Designing a minibinder against cobalt-precorrin-5A hydrolase

Target, cobalt-precorrin-5A hydrolase: MTAISTAPTLVVGLGCQRGCPASTLRALLDQALQAHNIELRAIRALASLDLKRDEPGLLELAEQLALPLTLFNSTQLATYEPHLSHHSQIAFERTGCYGVAESAALALAEQLAQTPARLLILRQKYGQATLALASSA

Starting minibinder, 94 residues: SREALLRLRDYLYENNPDFRRGYRGARQGRSAAEEALRGFTDEDMDNFYREFIREGRERGFLSDADLEEFREFVRENDFQDFADFMYKFYKFLQ

Predicted complex (target, then binder):
């Protein structure tokens, strides 16, 4: 007889260029979830970088989905550098973070579940938007 | 200085066939740059950035001030893809 475990905590991490529309972020989210057979309702929260705090498209998406959006600074996200699928030097020059979407997803999933997180969806890009998804049990 | 960046550009143009093709396309416009760099990824763009910095430093083209000028160009611009980077880089050097 196996013990019953709790459902994993699923978090979407998002990056975006300046002025990225909410529709671009939503299209990327819908495509990524569909490709991985993940229902939108399974998503616990959204995460990103504090430099994106005033991006209207990102805020609009969080409101549309009725999901909380947690923002991290680059120092907090630096902890996750060893776990990134790619280290973007250009992203680092712009933000201080080598991979916003992946780092933010890992950070929030770990924070919410209080256990180590892993990436289920590696960085995806569509137009001005990037996305990753992390899971923590 | 911009002059130092132009010298490194000329070195890469002579010695890096992918850069040469993309830069030549960028001179003709955004669409030509897109055609020249079709299939290149964000990783290719990041690798070029690293190579530019490394070559500029190791070969003595760029002082610290020159490097900062190039880094500022990167910080002040968004790049949709490598072709967009090359086009904006061409424009930056004009």
């Amino acid at each position: 007889m196996t013990a019953i475990s709790t459902a994993p905590t699923l978090v979407v991490g998002l990056g975006c260029q300046r002025g990225c529309p909410a529709s671009t972020l939503r299209a990327l989210l819908d495509q990524a979830l569909q490709a991985h057979n993940i229902e939108l309702r399974a998503i616990r929260a959204l995460a990103s970088l504090d430099l994106k705090r005033d991006e209207p498209g990102l805020l609009e998406l969080a409101e549309q989905l009725a999901l909380p959006l947690t923002l991290f600074n680059s120092t907090q996200l630096a902890t996750y550098e060893p776990h990134l699928s790619h280290h973007s030097q250009i992203a680092f020059e712009r933000t201080g973070c080598y991979g916003v979407a992946e780092s933010a997803a890992l950070a929030l999933a770990e924070q919410l579940a209080q256990t180590p997180a892993r990436l289920l969806i590696l960085r995806q890009k569509y137009g001005q938007a990037t996305l990753a998804l992390a899971s923590s049990a | 200085s911009r002059e130092a960046l132009l010298r490194l550009r000329d070195y890469l143009y002579e010695n890096n066939p992918d850069f040469r093709r993309g830069y030549r396309g960028a001179r003709q416009g955004r669409s030509a740059a897109e055609e020249a760099l079709r299939g290149f990824t964000d990783e290719d763009m990041d690798n070029f950035y690293r190579e530019f910095i490394r070559e500029g430093r190791e070969r003595g083209f760029l002082s610290d001030a020159d490097l900062e000028e190039f880094r500022e160009f990167v910080r002040e611009n968004d790049f949709q893809d490598f072709a967009d980077f090359m086009y904006k880089f061409y424009k930056f050097l004009q």

The site on the target comprised a helical stretch (Q89, I90, E93, R94), the loop before it (H86 to S88), a loop carrying Q17 and R18, and the strand residue K125 with its neighbouring loops. The binder met it with helix 4 (D42 to R50), helix 5 (R71 to R75) and the following loop (N77 to Q80). All structures and effects on binding were computed with a model, and none was measured. Each round made substitutions in the parent sequence, meaning the best design up to that point.

1. The first round tested E43->Q/N77->M. In the binder, E43 of helix 4 rested against target H86, and the backbone of loop residue N77 hydrogen-bonded to target R94. The resulting design was predicted to be a far looser binder than the parent sequence. It could not be placed on the target reliably, so there were no new contacts to interpret. Either the lost charge at 43 or the loss of asparagine, which often shapes turns, could have been responsible.

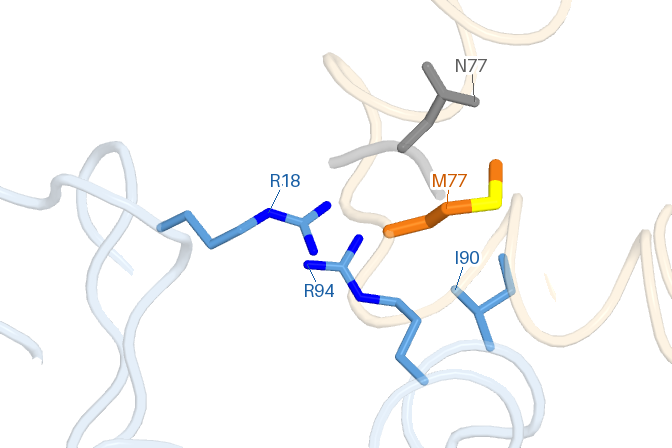
N77->M laid onto the parent's pose, with the old side chain in gray, the new one in orange, and target R18, I90 and R94 in blue. Only one of the repeated predictions is pictured each time, with dashes for its possible hydrogen bonds; a bond that most other predictions lack is treated as absent in the text.

2. R50->E/R71->K changed two binder arginines. R50, in helix 4, lay against target Q89 and hydrogen-bonded to the backbone of target H87, while R71, in helix 5, formed a salt bridge with target E93. With this pair, predicted binding improved, and the variant became the parent sequence. E50 still touched Q89 and K71 still touched E93, but both polar links were gone. Binder V74 gained contact with E93, binder Y49 lost its hold on it, and binder D46 lost a hydrogen bond to the Q89 backbone. These contacts did not explain the gain, though a less positive binder may have suited a site rich in basic residues.

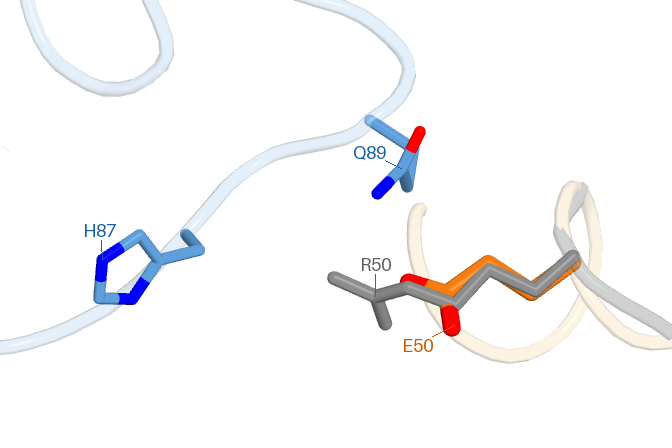
R50->E beside target H87 and Q89.

3. K71->A/R75->K altered two helix 5 residues that leaned on target E93, R75 also through a salt bridge. The variant behaved in the model as a badly compromised binder and was dropped. A71 and K75 hardly reached the target, and binder V74 lost contact with E93, although binder Y49 regained it. Shortening both side chains probably loosened the helix's grip on E93, but their separate shares could not be told apart.

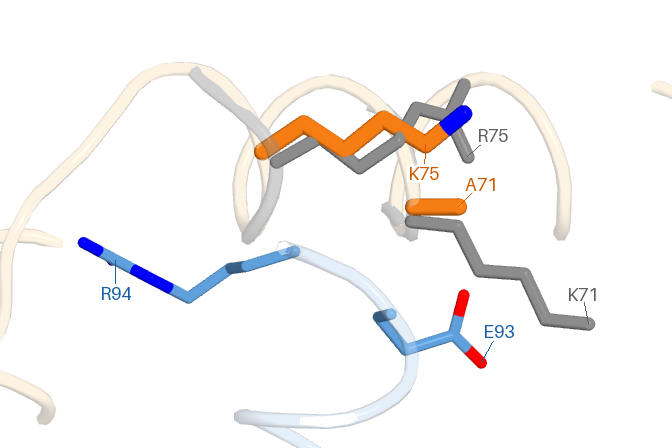
K71->A/R75->K with target E93 and R94.

4. R75->D/E76->Y replaced the helix 5 arginine paired with target E93 and a glutamate that only grazed target R18. Given these substitutions, the model expected greatly diminished binding, and the parent sequence stayed. No dependable bound arrangement emerged. Aspartate at 75 would have set a negative charge near E93, a plausible source of repulsion, though the tyrosine may also have contributed.

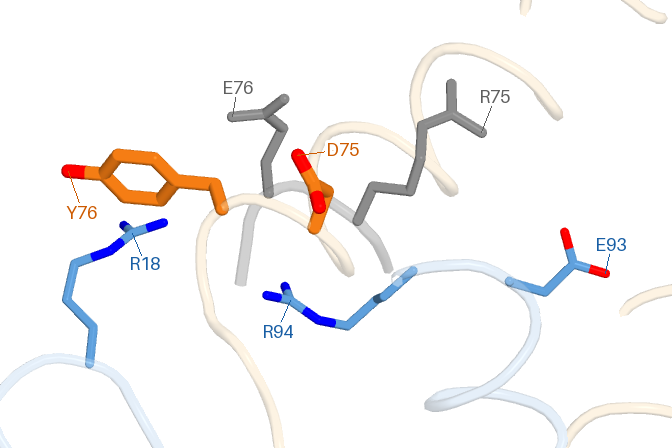
R75->D/E76->Y near target R18, E93 and R94.

5. D78->N changed a binder loop residue that sat against target Q17 and formed salt bridges with target R18 and R94. With asparagine installed, the design was predicted to be an inferior binder and was not kept. N78 still touched Q17 and hydrogen-bonded to the R18 backbone, and binder Y49 gained a hydrogen bond to target E93, but the salt bridges disappeared. Asparagine is nearly the same shape as aspartate, so the missing charge was the likely cause.

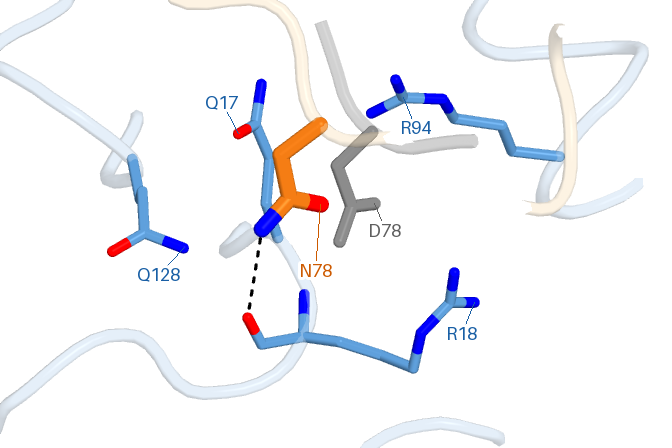
D78->N among target Q17, R18, R94 and Q128.

6. Q80->L replaced a binder loop residue whose only contact was a hydrogen bond from its backbone to target K125. For this variant, binding was expected to be stronger than the parent's, and L80 was carried forward alongside E50 and K71. Leucine kept the backbone bond and also settled against target G127 and Q128. Its branched, nonpolar side chain probably helped by covering surface that glutamine had left unused, since glycine allows a close approach to the main chain.

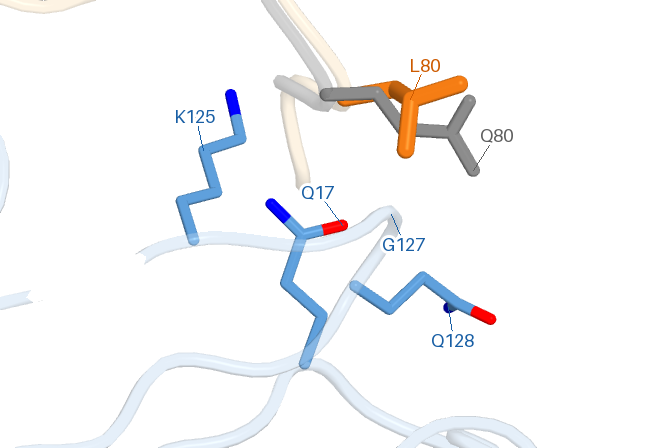
Q80->L with target Q17, K125, G127 and Q128.

7. D78->N/L80->N changed both the aspartate that bridged target R18 and R94 and the leucine lying on target G127 and Q128. The resulting design was modelled as a looser binder than the parent sequence and was set aside. N78 traded its salt bridges for a hydrogen bond to the R18 backbone, and N80 retained only the backbone bond to target K125. Both losses probably counted, despite new contacts from binder Y49 to target E93 and from binder F79 to R94.

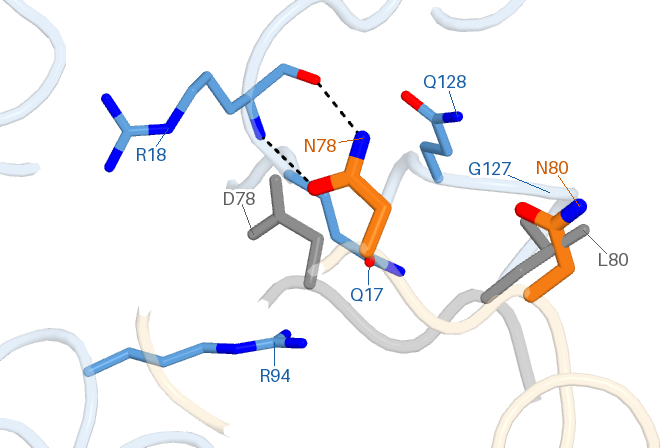
D78->N/L80->N with target Q17, R18, R94, G127 and Q128.

8. D78->N/F79->Y altered neighbours in the binder loop, where D78 paired with target R18 and R94 and the F79 backbone hydrogen-bonded to target Q17. With these substitutions, predicted binding weakened sharply, and the parent sequence stood. Y79 preserved the backbone bond, N78 again lacked the salt bridges, and binder V74 came away from target E93. The lost charge probably contributed, but this round could not isolate the tyrosine's effect.

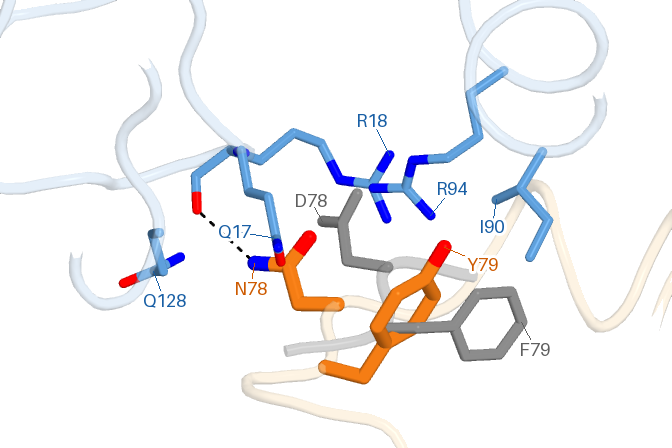
D78->N/F79->Y near target Q17, R18, I90 and R94.

9. D78->S put a small, neutral side chain in place of the aspartate that touched target Q17 and bridged target R18 and R94. The variant behaved as a severely compromised binder in the model and was discarded. S78 kept only the Q17 contact, while binder F79 came to rest on R94. Like asparagine, serine can form hydrogen bonds, but apparently that was no substitute for a negative charge between two arginines.

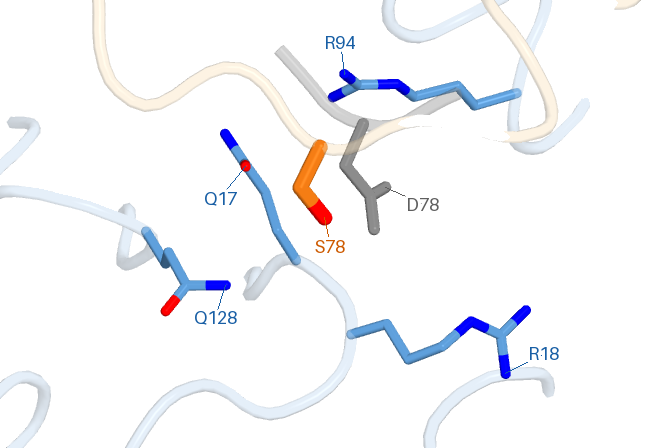
D78->S among target Q17, R18, R94 and Q128.

10. V74->I/L80->N paired a helix 5 substitution with one in the loop. V74 nestled against target I90 and E93 with its backbone bonded to target R94, and L80 covered target G127 and Q128. Given this pair, the model expected diminished binding, so neither was kept. Both backbone bonds survived, but I74 lost contact with I90 despite its greater size, and N80 lost the leucine's packing. Either loss could have accounted for the decline.

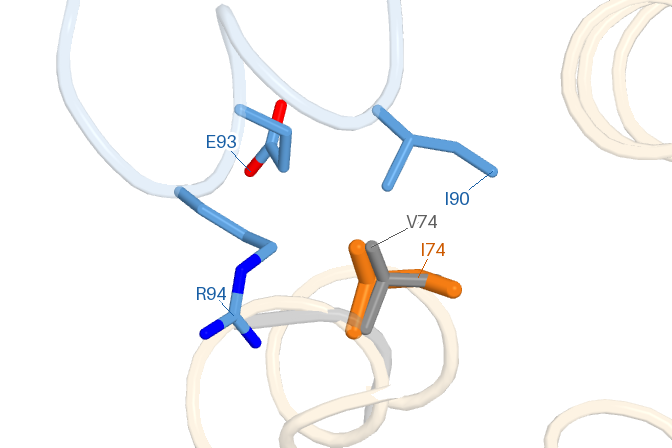
V74->I beside target I90, E93 and R94.

11. D78->N was tried alone again, now in the parent containing L80, where D78 still bridged target R18 and R94. With it installed, the design was predicted to be a far inferior binder, and D78 stayed. As before, N78 touched target Q17 and bonded to the R18 backbone without forming salt bridges. Leucine at 80 apparently could not make up for the charge. The contacts did not explain why the penalty exceeded that in round 7.

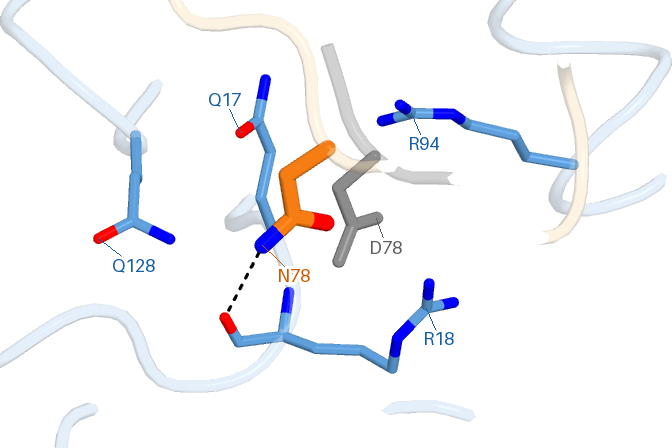
D78->N with target Q17, R18, R94 and Q128 around it.

12. E43->A/F79->Y changed the helix 4 glutamate resting on target H86 and the loop phenylalanine whose backbone bonded to target Q17. For this variant, binding was expected to be much weaker than the parent's, and it was dropped. A43 scarcely reached H86, while Y79 kept its backbone bond. Losing the H86 contact may have mattered, but the tyrosine was also a candidate.

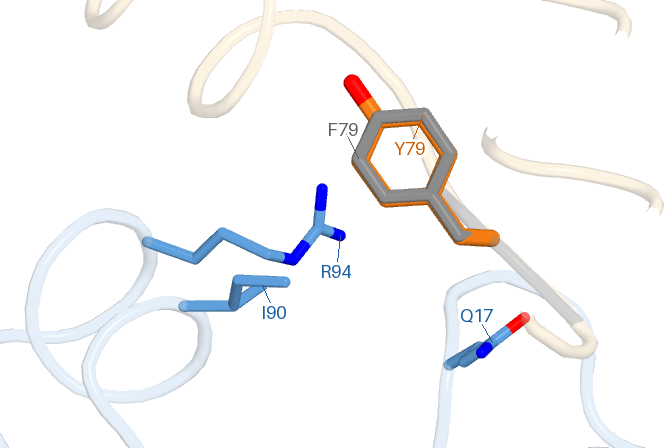
F79->Y near target Q17, I90 and R94.

13. F79->Y alone added a hydroxyl to the loop residue that held target Q17 through its backbone. The resulting design was computed to be a far looser binder than the parent sequence, so F79 remained. The Q17 bond persisted, binder Y49 gained a hydrogen bond to target E93, and binder V74 lost contact with target I90. These modest shifts did not readily explain so large a drop; perhaps the ring's surroundings had no room or partner for a polar group. Tyrosine alone could therefore have accounted for rounds 8 and 12.

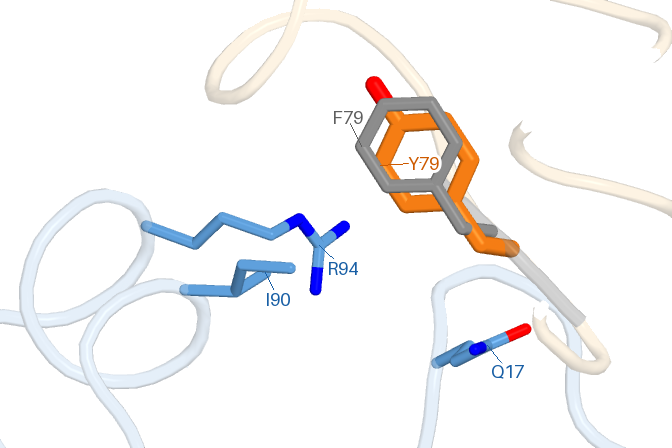
F79->Y with target Q17, I90 and R94.

14. F79->K placed a flexible, positive side chain at the same loop position, whose backbone bonded to target Q17. With lysine, predicted binding weakened drastically, and the parent sequence was retained. The model found no trustworthy placement for the binder. Nearby target arginines may have repelled the lysine, and together with the tyrosine result this suggested that the position needed a nonpolar side chain.

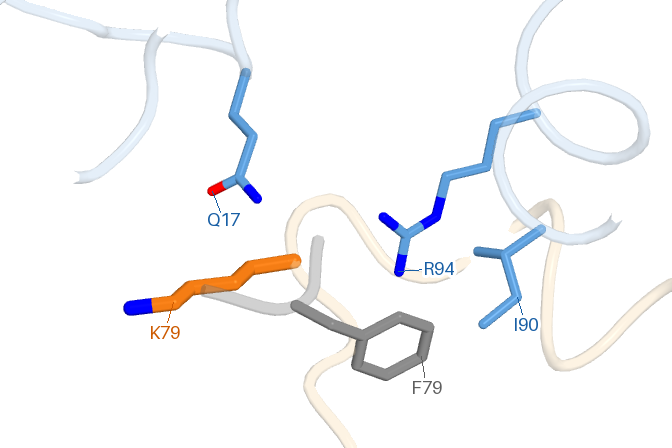
F79->K near target Q17, I90 and R94.

15. V74->I/F79->Y enlarged both the helix 5 valine touching target I90 and E93 and the loop residue bonded to target Q17. In the model, the variant behaved as a heavily compromised binder and was not adopted. The backbone bonds at both positions held, but I74 again lost contact with I90. Tyrosine was already costly alone, so little could be inferred about isoleucine.

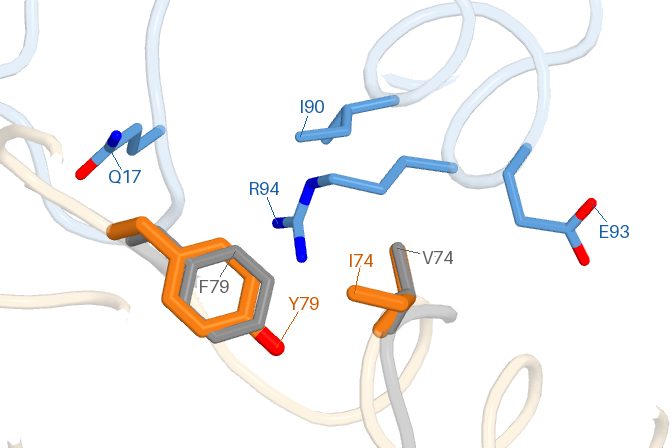
V74->I/F79->Y with target Q17, I90, E93 and R94.

16. F79->Y/L80->N changed adjacent loop residues whose backbones bonded to target Q17 and K125, with L80 also lying on target G127 and Q128. Given these substitutions, the model expected greatly diminished binding, and the parent sequence stood. Both backbone bonds remained, but the packing at 80 vanished. The tyrosine probably explained much of the drop, and intact backbone bonds again gave no assurance that the side chains suited their surroundings.

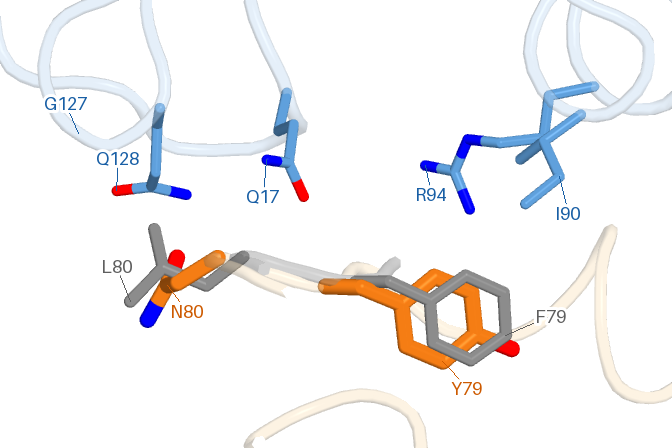
F79->Y/L80->N with target Q17, I90, R94, G127 and Q128.

The best design came from round 6, carried R50->E/R71->K/Q80->L, and had a confidently modelled interface with far better predicted binding than the start.

Final sequence: SREALLRLRDYLYENNPDFRRGYRGARQGRSAAEEALRGFTDEDMDNFYEEFIREGRERGFLSDADLEEFKEFVRENDFLDFADFMYKFYKFLQ

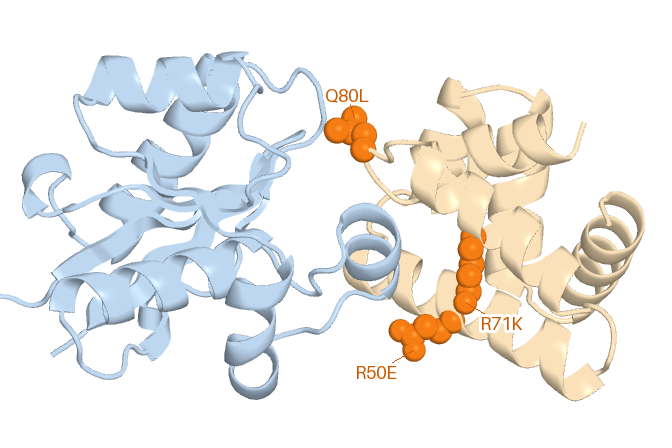
The whole final complex, with the target in pale blue, the binder in pale orange, and side chains that differ from the start as orange spheres.

The predictions spoke most clearly about the binder loop. They favored a negative aspartate at 78 between target R18 and R94, a nonpolar phenylalanine at 79, and leucine at 80 against target G127 and Q128, with the loop's backbone bonded to target R94, Q17 and K125.

Evidence for the helices came only from paired substitutions. It favored binder E50 together with K71, valine at 74 against target I90, and arginine at 75 to pair with target E93. Binder E43 and N77 were also retained, though neither was tested alone. Other binder residues supported the modelled interface but were never varied: D42 formed salt bridges with target R123 and K125, D46 hydrogen-bonded to target H86 and S88, and M45 and Y49 covered target I90.

The predictions argued against neutral side chains at binder position 78 and against a hydroxyl or positive charge at 79. With less certainty, they also disfavored asparagine at 80, an acid at 75, and shortening the side chains that reached target E93.